The target is 1,4-dihydroxy-2-naphthoyl-CoA hydrolase.

Target sequence: MSTPVHRATRQVRFQHCDPAGIVFYPRYFELLEEIVTTWLASLTDAGSEAALLAARGEAPRIERLECRFSRPSLLGEHIDYTLEVRDVDAARVTLDYRIQHGTEERVAGTIVLRWYRFAPRPEAAALPPTLRTRLGPPAQRT

Starting binder design: GRFSLARGMTITLIFRRVGDRFKLEPLVVDLKDPTPESQREMFALLRRILEPDDFSPAELERIERELSQ

Predicted structure:
């Protein structure tokens, strides 16, 4: 079937911008991290970041971030994040992302998330099976 | 350039000249060991070096000095 895609929209607020009303580059990444981790956690049996942490002591963590910047985003604009699954393995999710205002590209790139468990000490962990199934190719067409 | 930093973080910044300024294309960050601490450090670093998004030659020199320590 089609590759899983997630979309989320954010409005550019004053706290995202420099004094001229232009978004600082790091704000794109902070929003990206929020959107990705919220989405991935929602696809686990725990259903949310808070529940995932409470039930399993786990979270995705950024292993690699690639970004290409195009035109600036302005205070008050709505920016649309699109995340597309490129690859899923035993421990990692690789997503291609785009950030657009209307049809105009503002940022694009790739983010790699590694699954992580905090207790008894922080270490890499396997992707939850439910998450891997939901993000991967259909297991079996019936 | 490519910079190897604390906690196994590597950052690559490629600047392309546009008139008398530079544009960042691409930015790549690798975290060899993506712990909660290294991710927080990554965001702190990115805020410090990328807060100006209109890069002059002086800003490039500042960024390079900071990353070369």
């Amino acid at each position: 079937m089609s590759t899983p895609v997630h979309r989320a929209t954010r409005q550019v607020r004053f706290q995202h911008c420099d004094p001229a009303g232009i978004v600082f580059y790091p704000r794109y990444f902070e929003l990206l991290e929020e959107i990705v981790t919220t989405w991935l956690a929602s696809l686990t049996d725990a259903g949310s970041e808070a529940a995932l942490l409470a039930a399993r002591g786990e979270a995705p963590r950024i292993e690699r971030l690639e970004c290409r910047f195009s035109r600036p985003s302005l205070l008050g604009e709505h920016i649309d994040y699109t995340l597309e699954v490129r690859d899923v393995d035993a421990a990692r999710v690789t997503l291609d992302y785009r950030i657009q205002h209307g049809t105009e590209e503002r940022v694009a790139g790739t983010i790699v998330l590694r699954w992580y468990r905090f207790a008894p000490r922080p270490e890499a962990a396997a992707l939850p099976p439910t998450l891997r199934t939901r993000l991967g190719p259909p297991a079996q067409r019936t | 350039g490519r910079f190897s930093l604390a906690r196994g973080m590597t950052i690559t910044l490629i600047f392309r000249r546009v008139g008398d300024r530079f544009k960042l294309e691409p930015l790549v960050v690798d975290l060899k060991d993506p712990t909660p601490e290294s991710q927080r450090e990554m965001f702190a670093l990115l805020r410090r070096i990328l807060e100006p998004d209109d890069f002059s030659p002086a800003e490039l020199e500042r960024i390079e000095r900071e990353l070369s320590q």

Nothing here has been measured in a lab: the structures are computed, and each effect on binding is called from how a structure prediction model scores the interface.

On this prediction, glutamate 25 to tyrosine together with proline 34 to tyrosine would make binding much weaker than in the reference, which at this point is the starting design. In the reference, the binder's Glu25 lies on a strand and only grazes the target's Phe69, while Pro34, in a loop, rests against the target's Arg114. Neither new tyrosine can be placed reliably, so the contacts don't explain the drop or say which substitution causes it. The reference stays as it is.

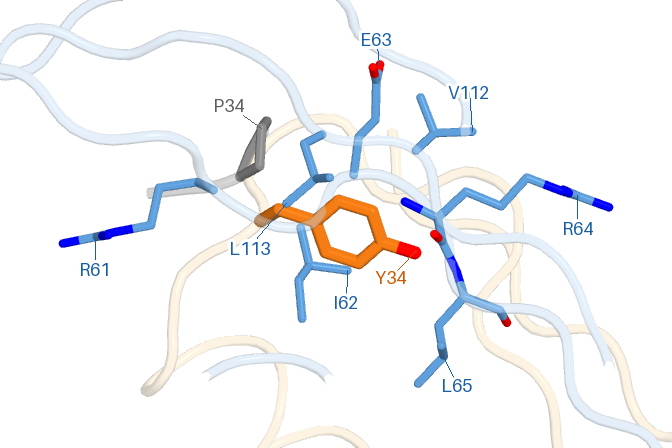
Proline 34 to tyrosine in the binder, laid onto the earlier design's pose, with the old side chain in gray, the new one in orange and target residues Arg61 to Leu65, Val112 and Leu113 in blue. In every panel, a dashed line is a polar contact in that particular model; the text counts only contacts that most of the models share.

Trial 2 pairs arginine 47 to leucine with aspartate 53 to glutamate; against the reference, the pair is predicted to be much worse. The binder's Arg47, on its helix, touches the target's Pro26 and forms a salt bridge with the target's Glu30. Leucine has no charge, so it cannot keep that bridge, which is a likely part of the loss. Asp53, in a loop, lies against the target's Tyr25 and close to Asp18, which carries the same charge; glutamate keeps that charge on a longer side chain. The two effects can't be separated, and the reference is unchanged.

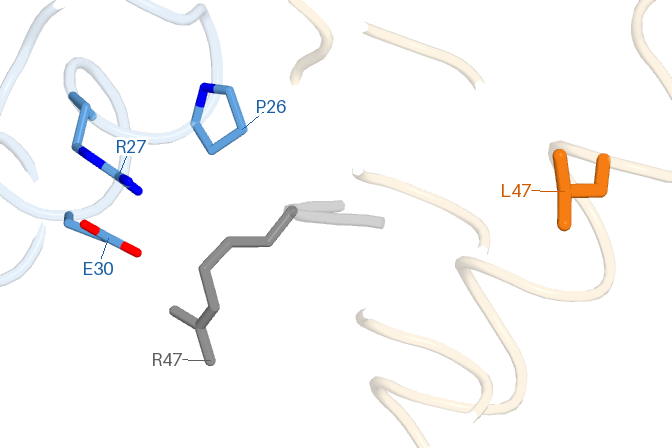
Arginine 47 to leucine in the binder, laid onto the earlier design's pose, near target residues Pro26, Arg27 and Glu30.

Relative to the reference, valine 29 to isoleucine makes the modelled interaction with the target weaker. Val29 is in the middle of the binder's strand, paired backbone to backbone with the target's Leu65, and isoleucine keeps that pairing. The only listed loss is elsewhere, where the binder's Asp53 no longer touches the target's Tyr25. These contacts leave the result largely unexplained, and valine stays in the reference.

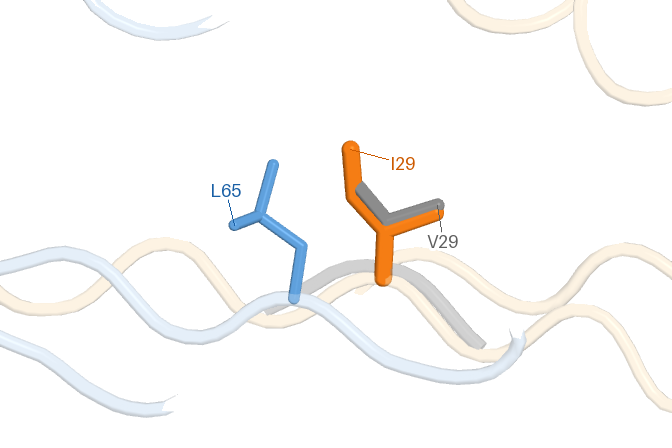
Valine 29 to isoleucine in the binder's strand, beside the target's Leu65.

Our model estimates that glutamate 51 to lysine greatly diminishes binding. Glu51 is a loop residue lying against the target's Phe24. The substitution reverses its charge, but lysine's position is too uncertain to show what that costs. The reference keeps glutamate.

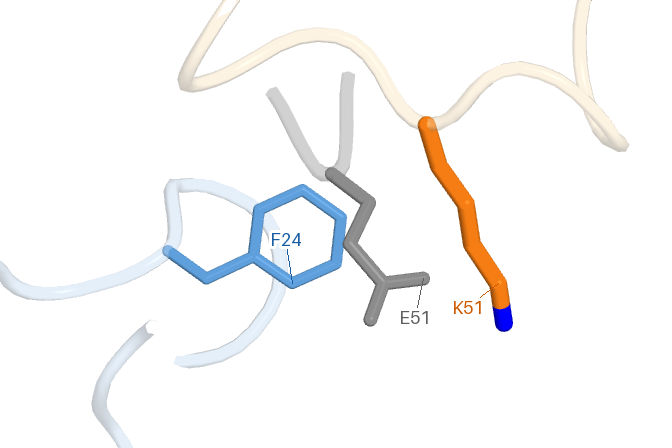
Glutamate 51 to lysine in the binder's loop, near the target's Phe24.

Introduce proline 36 to tyrosine and aspartate 53 to tyrosine, and what you get is a large predicted decline in binding. Pro36, at the start of the binder's helix, sits against the target's Tyr116 and Phe118; Asp53 is the loop residue near the target's Asp18 and Tyr25. Both substitutions bring in a bulky ring, and neither ring settles into a dependable position. This trial alone can't say which one does the harm, and the reference stands.

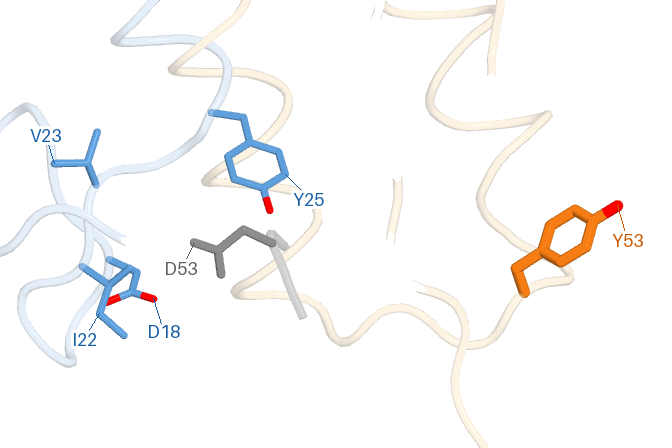
Aspartate 53 to tyrosine in the binder, laid onto the earlier design's pose, near target residues Asp18, Ile22, Val23 and Tyr25.

On this prediction, glutamine 39 to arginine with glutamate 51 to arginine would make binding much weaker. The side chain of the helix residue Gln39 hydrogen-bonds to the target's Glu33 and to the backbone of its Ile62, and also rests on Arg61 and Ile62. An arginine here would bring positive charge close to the target's Arg61, which may be unfavorable. Position 51 again has its charge reversed, as in the lysine trial, so the blame can't be divided. The reference is kept.

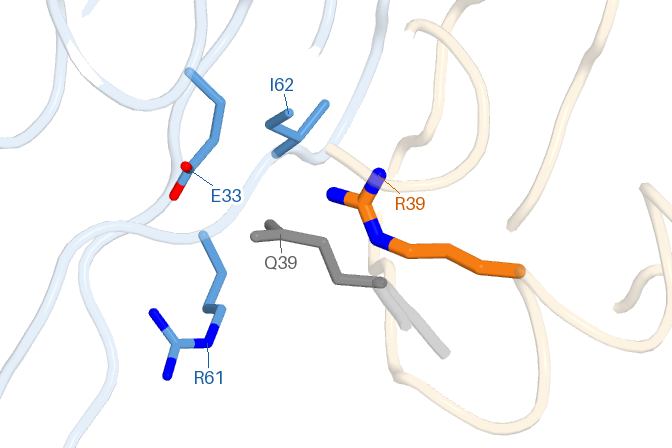
Glutamine 39 to arginine in the binder, laid onto the earlier design's pose, near target residues Glu33, Arg61 and Ile62.

Trial 7 takes leucine 50 to phenylalanine; set against the reference, it is predicted to be much worse. Leu50 is a loop residue that covers part of the target's Tyr25 and Pro26. Phenylalanine is also nonpolar but larger, so lack of room is a reasonable inference, though its modelled position is too unsure to confirm it. Leucine stays.

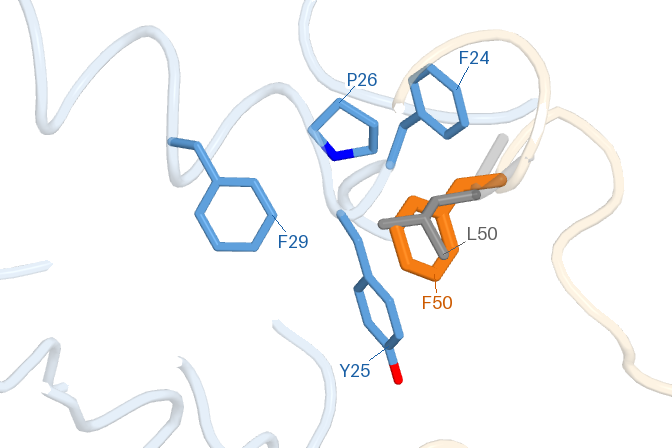
Leucine 50 to phenylalanine in the binder's loop, near target residues Phe24, Tyr25, Pro26 and Phe29.

Relative to the reference, aspartate 53 to tyrosine, now on its own, makes the predicted interaction with the target much weaker. This isolates one half of an earlier pair: tyrosine at 53 is enough for a large predicted loss without any change at Pro36. The small aspartate touches the target's Tyr25, and the much bulkier tyrosine probably fits poorly there. The reference does not change.

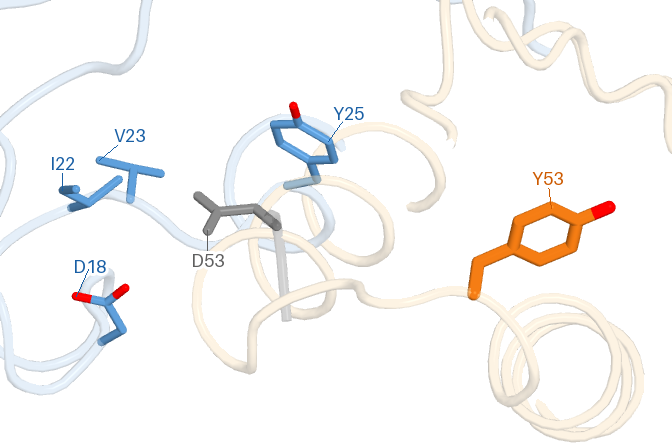
Aspartate 53 to tyrosine as a single substitution in the binder, laid onto the earlier design's pose, near target residues Asp18, Ile22, Val23 and Tyr25.

Our model estimates that proline 26 to arginine greatly boosts binding. Pro26 lies in the binder's strand and makes only slight contact with the target's Cys67 and Arg68. Arg26 rests along Arg68 despite their like charges. Next to it, the backbone of the binder's Leu24 gains a hydrogen bond to the target's Tyr25, and Glu25 now pairs backbone to backbone with Phe69. Proline suits strands poorly, so its removal probably helps this edge pair. Arg26 enters the reference.

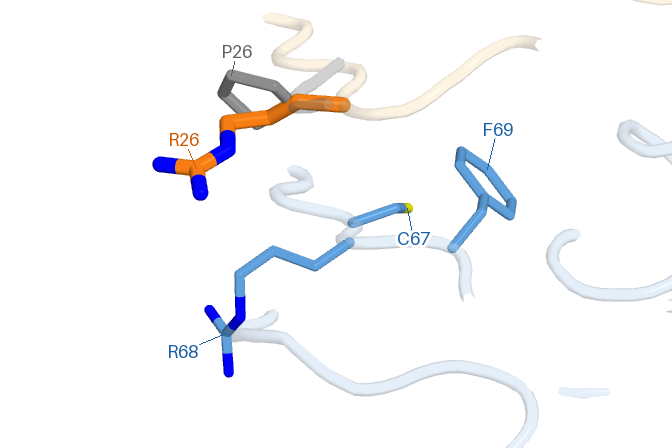
Proline 26 to arginine in the binder's strand, beside target residues Cys67, Arg68 and Phe69.

Introduce glutamine 39 to asparagine and glutamate 51 to methionine, and what you get is a predicted improvement in binding. Asn39 keeps its predecessor's contacts with the target's Arg61 and Ile62, including the side chain's hydrogen bond to the backbone of Ile62. Met51 stays on the target's Phe24 and adds Pro26, a nonpolar surface that should suit a nonpolar side chain. The binder's Met42 also gains contact with Ile62. The gain belongs to the pair, and both substitutions are carried forward.

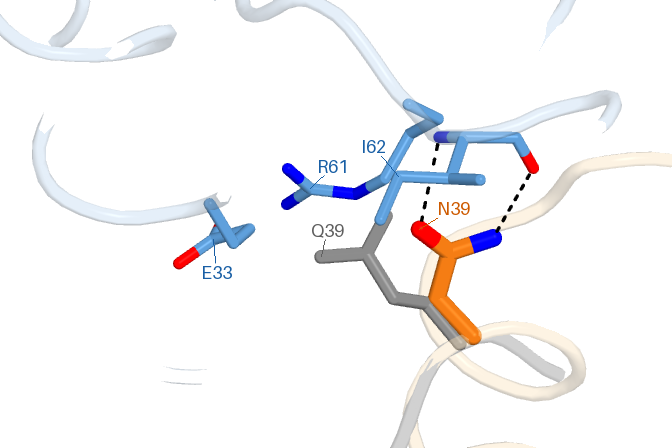
Glutamine 39 to asparagine on the binder's helix, near target residues Glu33, Arg61 and Ile62.

On this prediction, glutamate 25 to tyrosine with leucine 31 to asparagine would make binding weaker. The binder's Tyr25 reaches the target's Arg68 and keeps its backbone pairing with Phe69; Asn31 keeps its own pairing with the target's Glu63. Elsewhere, Pro34 gains contact with Arg61, while Asp30 loses its packing against Arg64. The contacts don't settle which substitution is at fault, and the reference is retained.

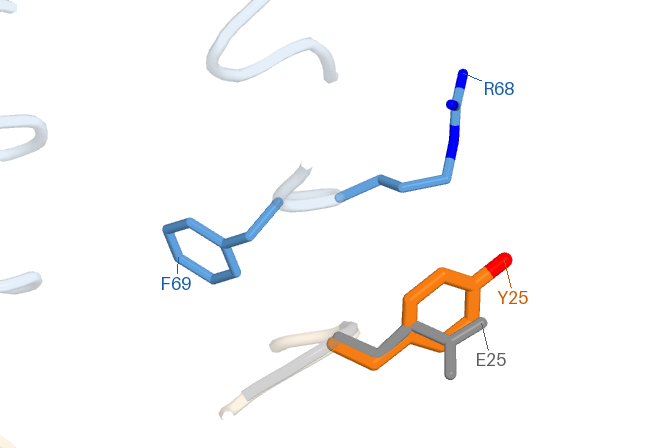
Glutamate 25 to tyrosine in the binder's strand, near target residues Arg68 and Phe69.

Trial 12 changes aspartate 53 to valine; against the reference, it is predicted to be about equivalent. Valine removes the negative charge beside the target's Asp18 and touches Asp18, Ile22 and Phe24, where aspartate touched only Ile22. The binder's backbone hydrogen bond to Tyr25 remains. This looks like a better chemical match, yet no gain is predicted, and aspartate stays for now.

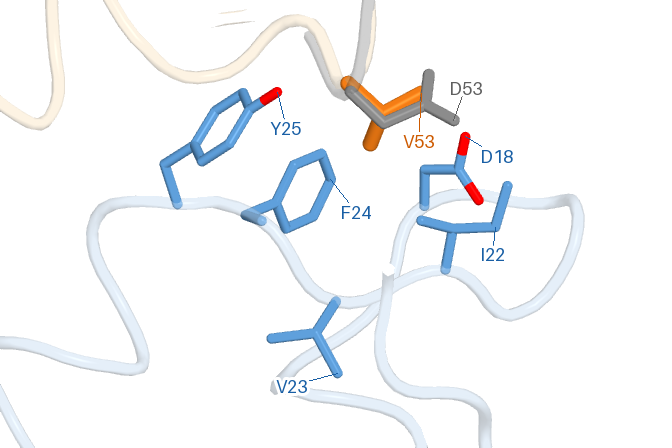
Aspartate 53 to valine as a single substitution in the binder, near target residues Asp18 and Ile22 to Tyr25.

Relative to the reference, leucine 24 to tyrosine with leucine 50 to tryptophan makes the modelled interaction much weaker. The binder's Tyr24 keeps the target's Phe69 but loses its contact with, and backbone hydrogen bond to, Tyr25. Trp50 leaves Pro26 for Asp18 and Phe24, and Met51 loses both Phe24 and Pro26. The binder's Leu46 picks up contacts with Tyr25 and Pro26, which evidently don't compensate. Two larger side chains probably disturb the packing, but their shares are unknown. The reference holds.

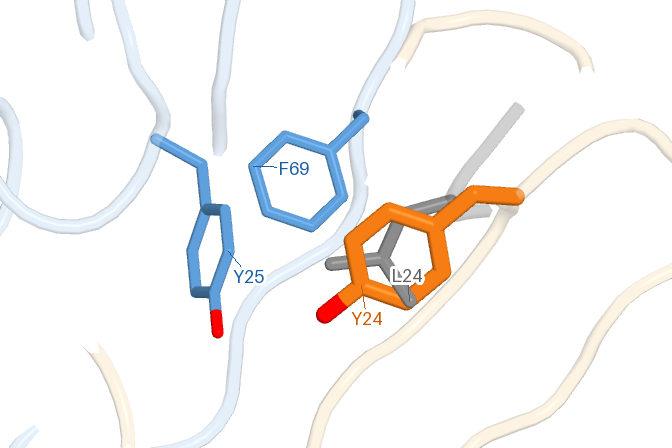
Leucine 24 to tyrosine in the binder's strand, near target residues Tyr25 and Phe69.

Our model estimates that leucine 46 to alanine with aspartate 53 to valine boosts binding. On the helix, Ala46 keeps contact with the target's Phe29 and adds Pro26. Val53 makes the same contacts as when tried alone. Since valine alone made no predicted difference, the gain points to alanine, or to the two acting together; a smaller side chain may simply fit better at 46. Both enter the reference.

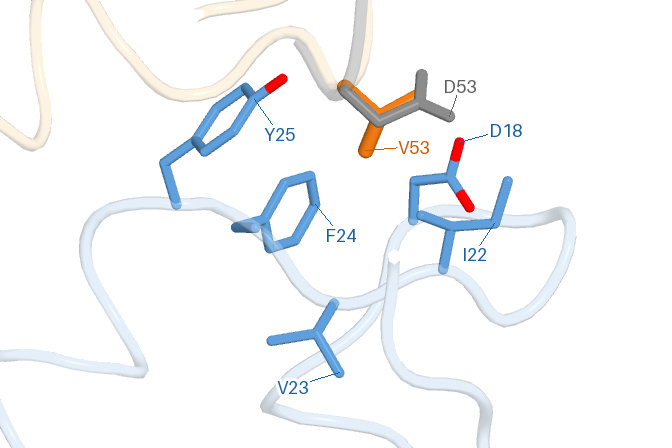
Aspartate 53 to valine in the binder, here combined with leucine 46 to alanine, near target residues Asp18 and Ile22 to Tyr25.

Introduce phenylalanine 43 to isoleucine and alanine 46 to isoleucine, and what you get is a predicted decline in binding. Phe43 touches the target's Phe29, Glu30, Glu33 and Ile62; isoleucine keeps only the two glutamates. Ile46 retains alanine's contacts with Pro26 and Phe29. Some new hydrogen bonds appear, including one from Asn39 to Glu33, but the binder's Leu50 loses Pro26. Losing the aromatic ring at 43 plausibly matters, though the trial doesn't isolate it. The reference remains.

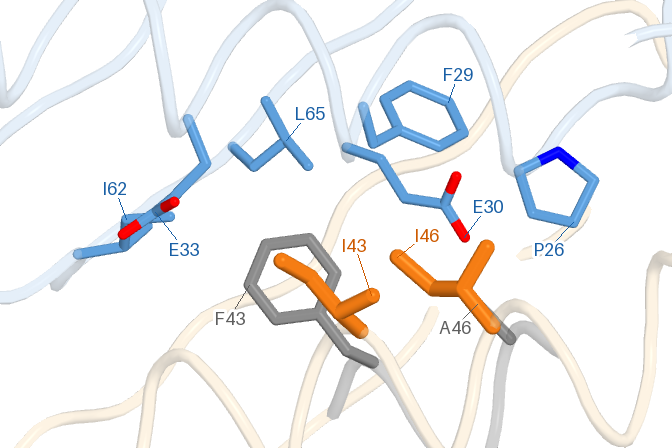
Phenylalanine 43 and alanine 46, both to isoleucine, on the binder's helix, near target residues Pro26, Phe29, Glu30, Glu33, Ile62 and Leu65.

On this prediction, valine 53 to proline would make binding weaker. Proline still touches the target's Asp18 and Ile22, and the backbone hydrogen bond to Tyr25 survives, but contact with Phe24 is lost. That smaller nonpolar contact may account for some of the decline. Valine stays.

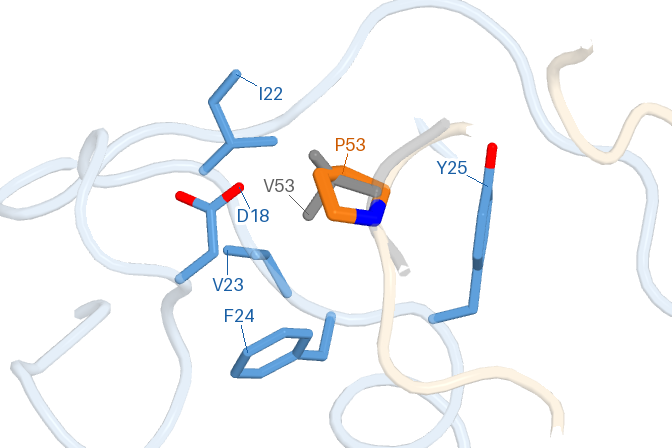
Valine 53 to proline in the binder's loop, near target residues Asp18 and Ile22 to Tyr25.

Trial 17 takes lysine 23 to arginine; against the reference, it is predicted to be about equivalent. Both side chains are positively charged and sit at the edge of the interface. Lysine brushes the target's Tyr25, and arginine brushes Tyr25 and Pro72. Val53 loses contact with Phe24, with no clear predicted cost. Lysine is kept.

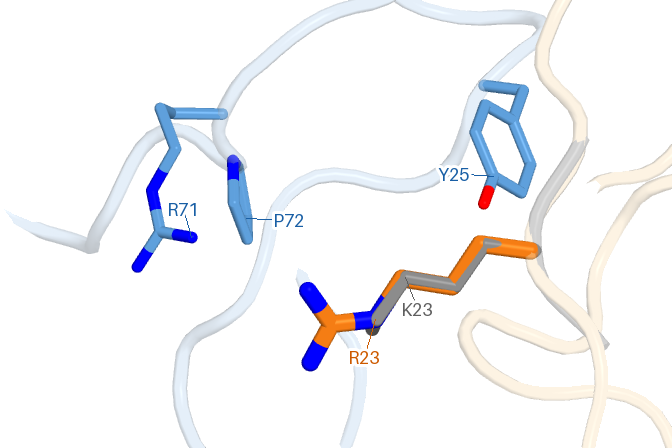
Lysine 23 to arginine in the binder's strand, near target residues Tyr25, Arg71 and Pro72.

The best design is therefore the one carrying arginine 26, asparagine 39, alanine 46, methionine 51 and valine 53, and it is predicted to bind far better than the starting design.

Final design: GRFSLARGMTITLIFRRVGDRFKLERLVVDLKDPTPESNREMFALARRILMPVDFSPAELERIERELSQ

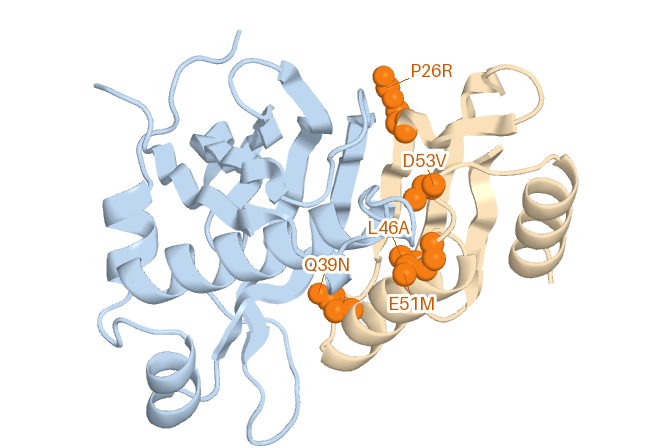
The whole final complex, with the target in pale blue, the binder in pale orange and the side chains that differ from the start as orange spheres.

What the predictions favor is a binder strand that pairs cleanly with the target's strand from Glu63 to Phe69. Binder positions 25, 27, 29 and 31 carry that backbone pairing; position 26 favors arginine over proline, and valine at 29 is preferred to isoleucine. Asp30 suits the target's Arg64 through opposite charge, although no trial tests it directly.

On the helix, position 43 appears to want an aromatic side chain and position 46 a small one, while Arg47 answers the target's Glu30; each of these rests on paired substitutions. Asparagine serves well at 39, where arginine appears in a much weaker pair.

Around the target's Phe24 and Pro26, the loop favors modest nonpolar side chains: leucine at 50, methionine at 51 and valine at 53, though valine alone only matches aspartate. Avoid tyrosine at 53, phenylalanine at 50 and lysine at 51, each predicted to be very costly by itself. Be wary, too, of adding bulk at 24, 34 and 36, where tyrosine has been tried only alongside other substitutions.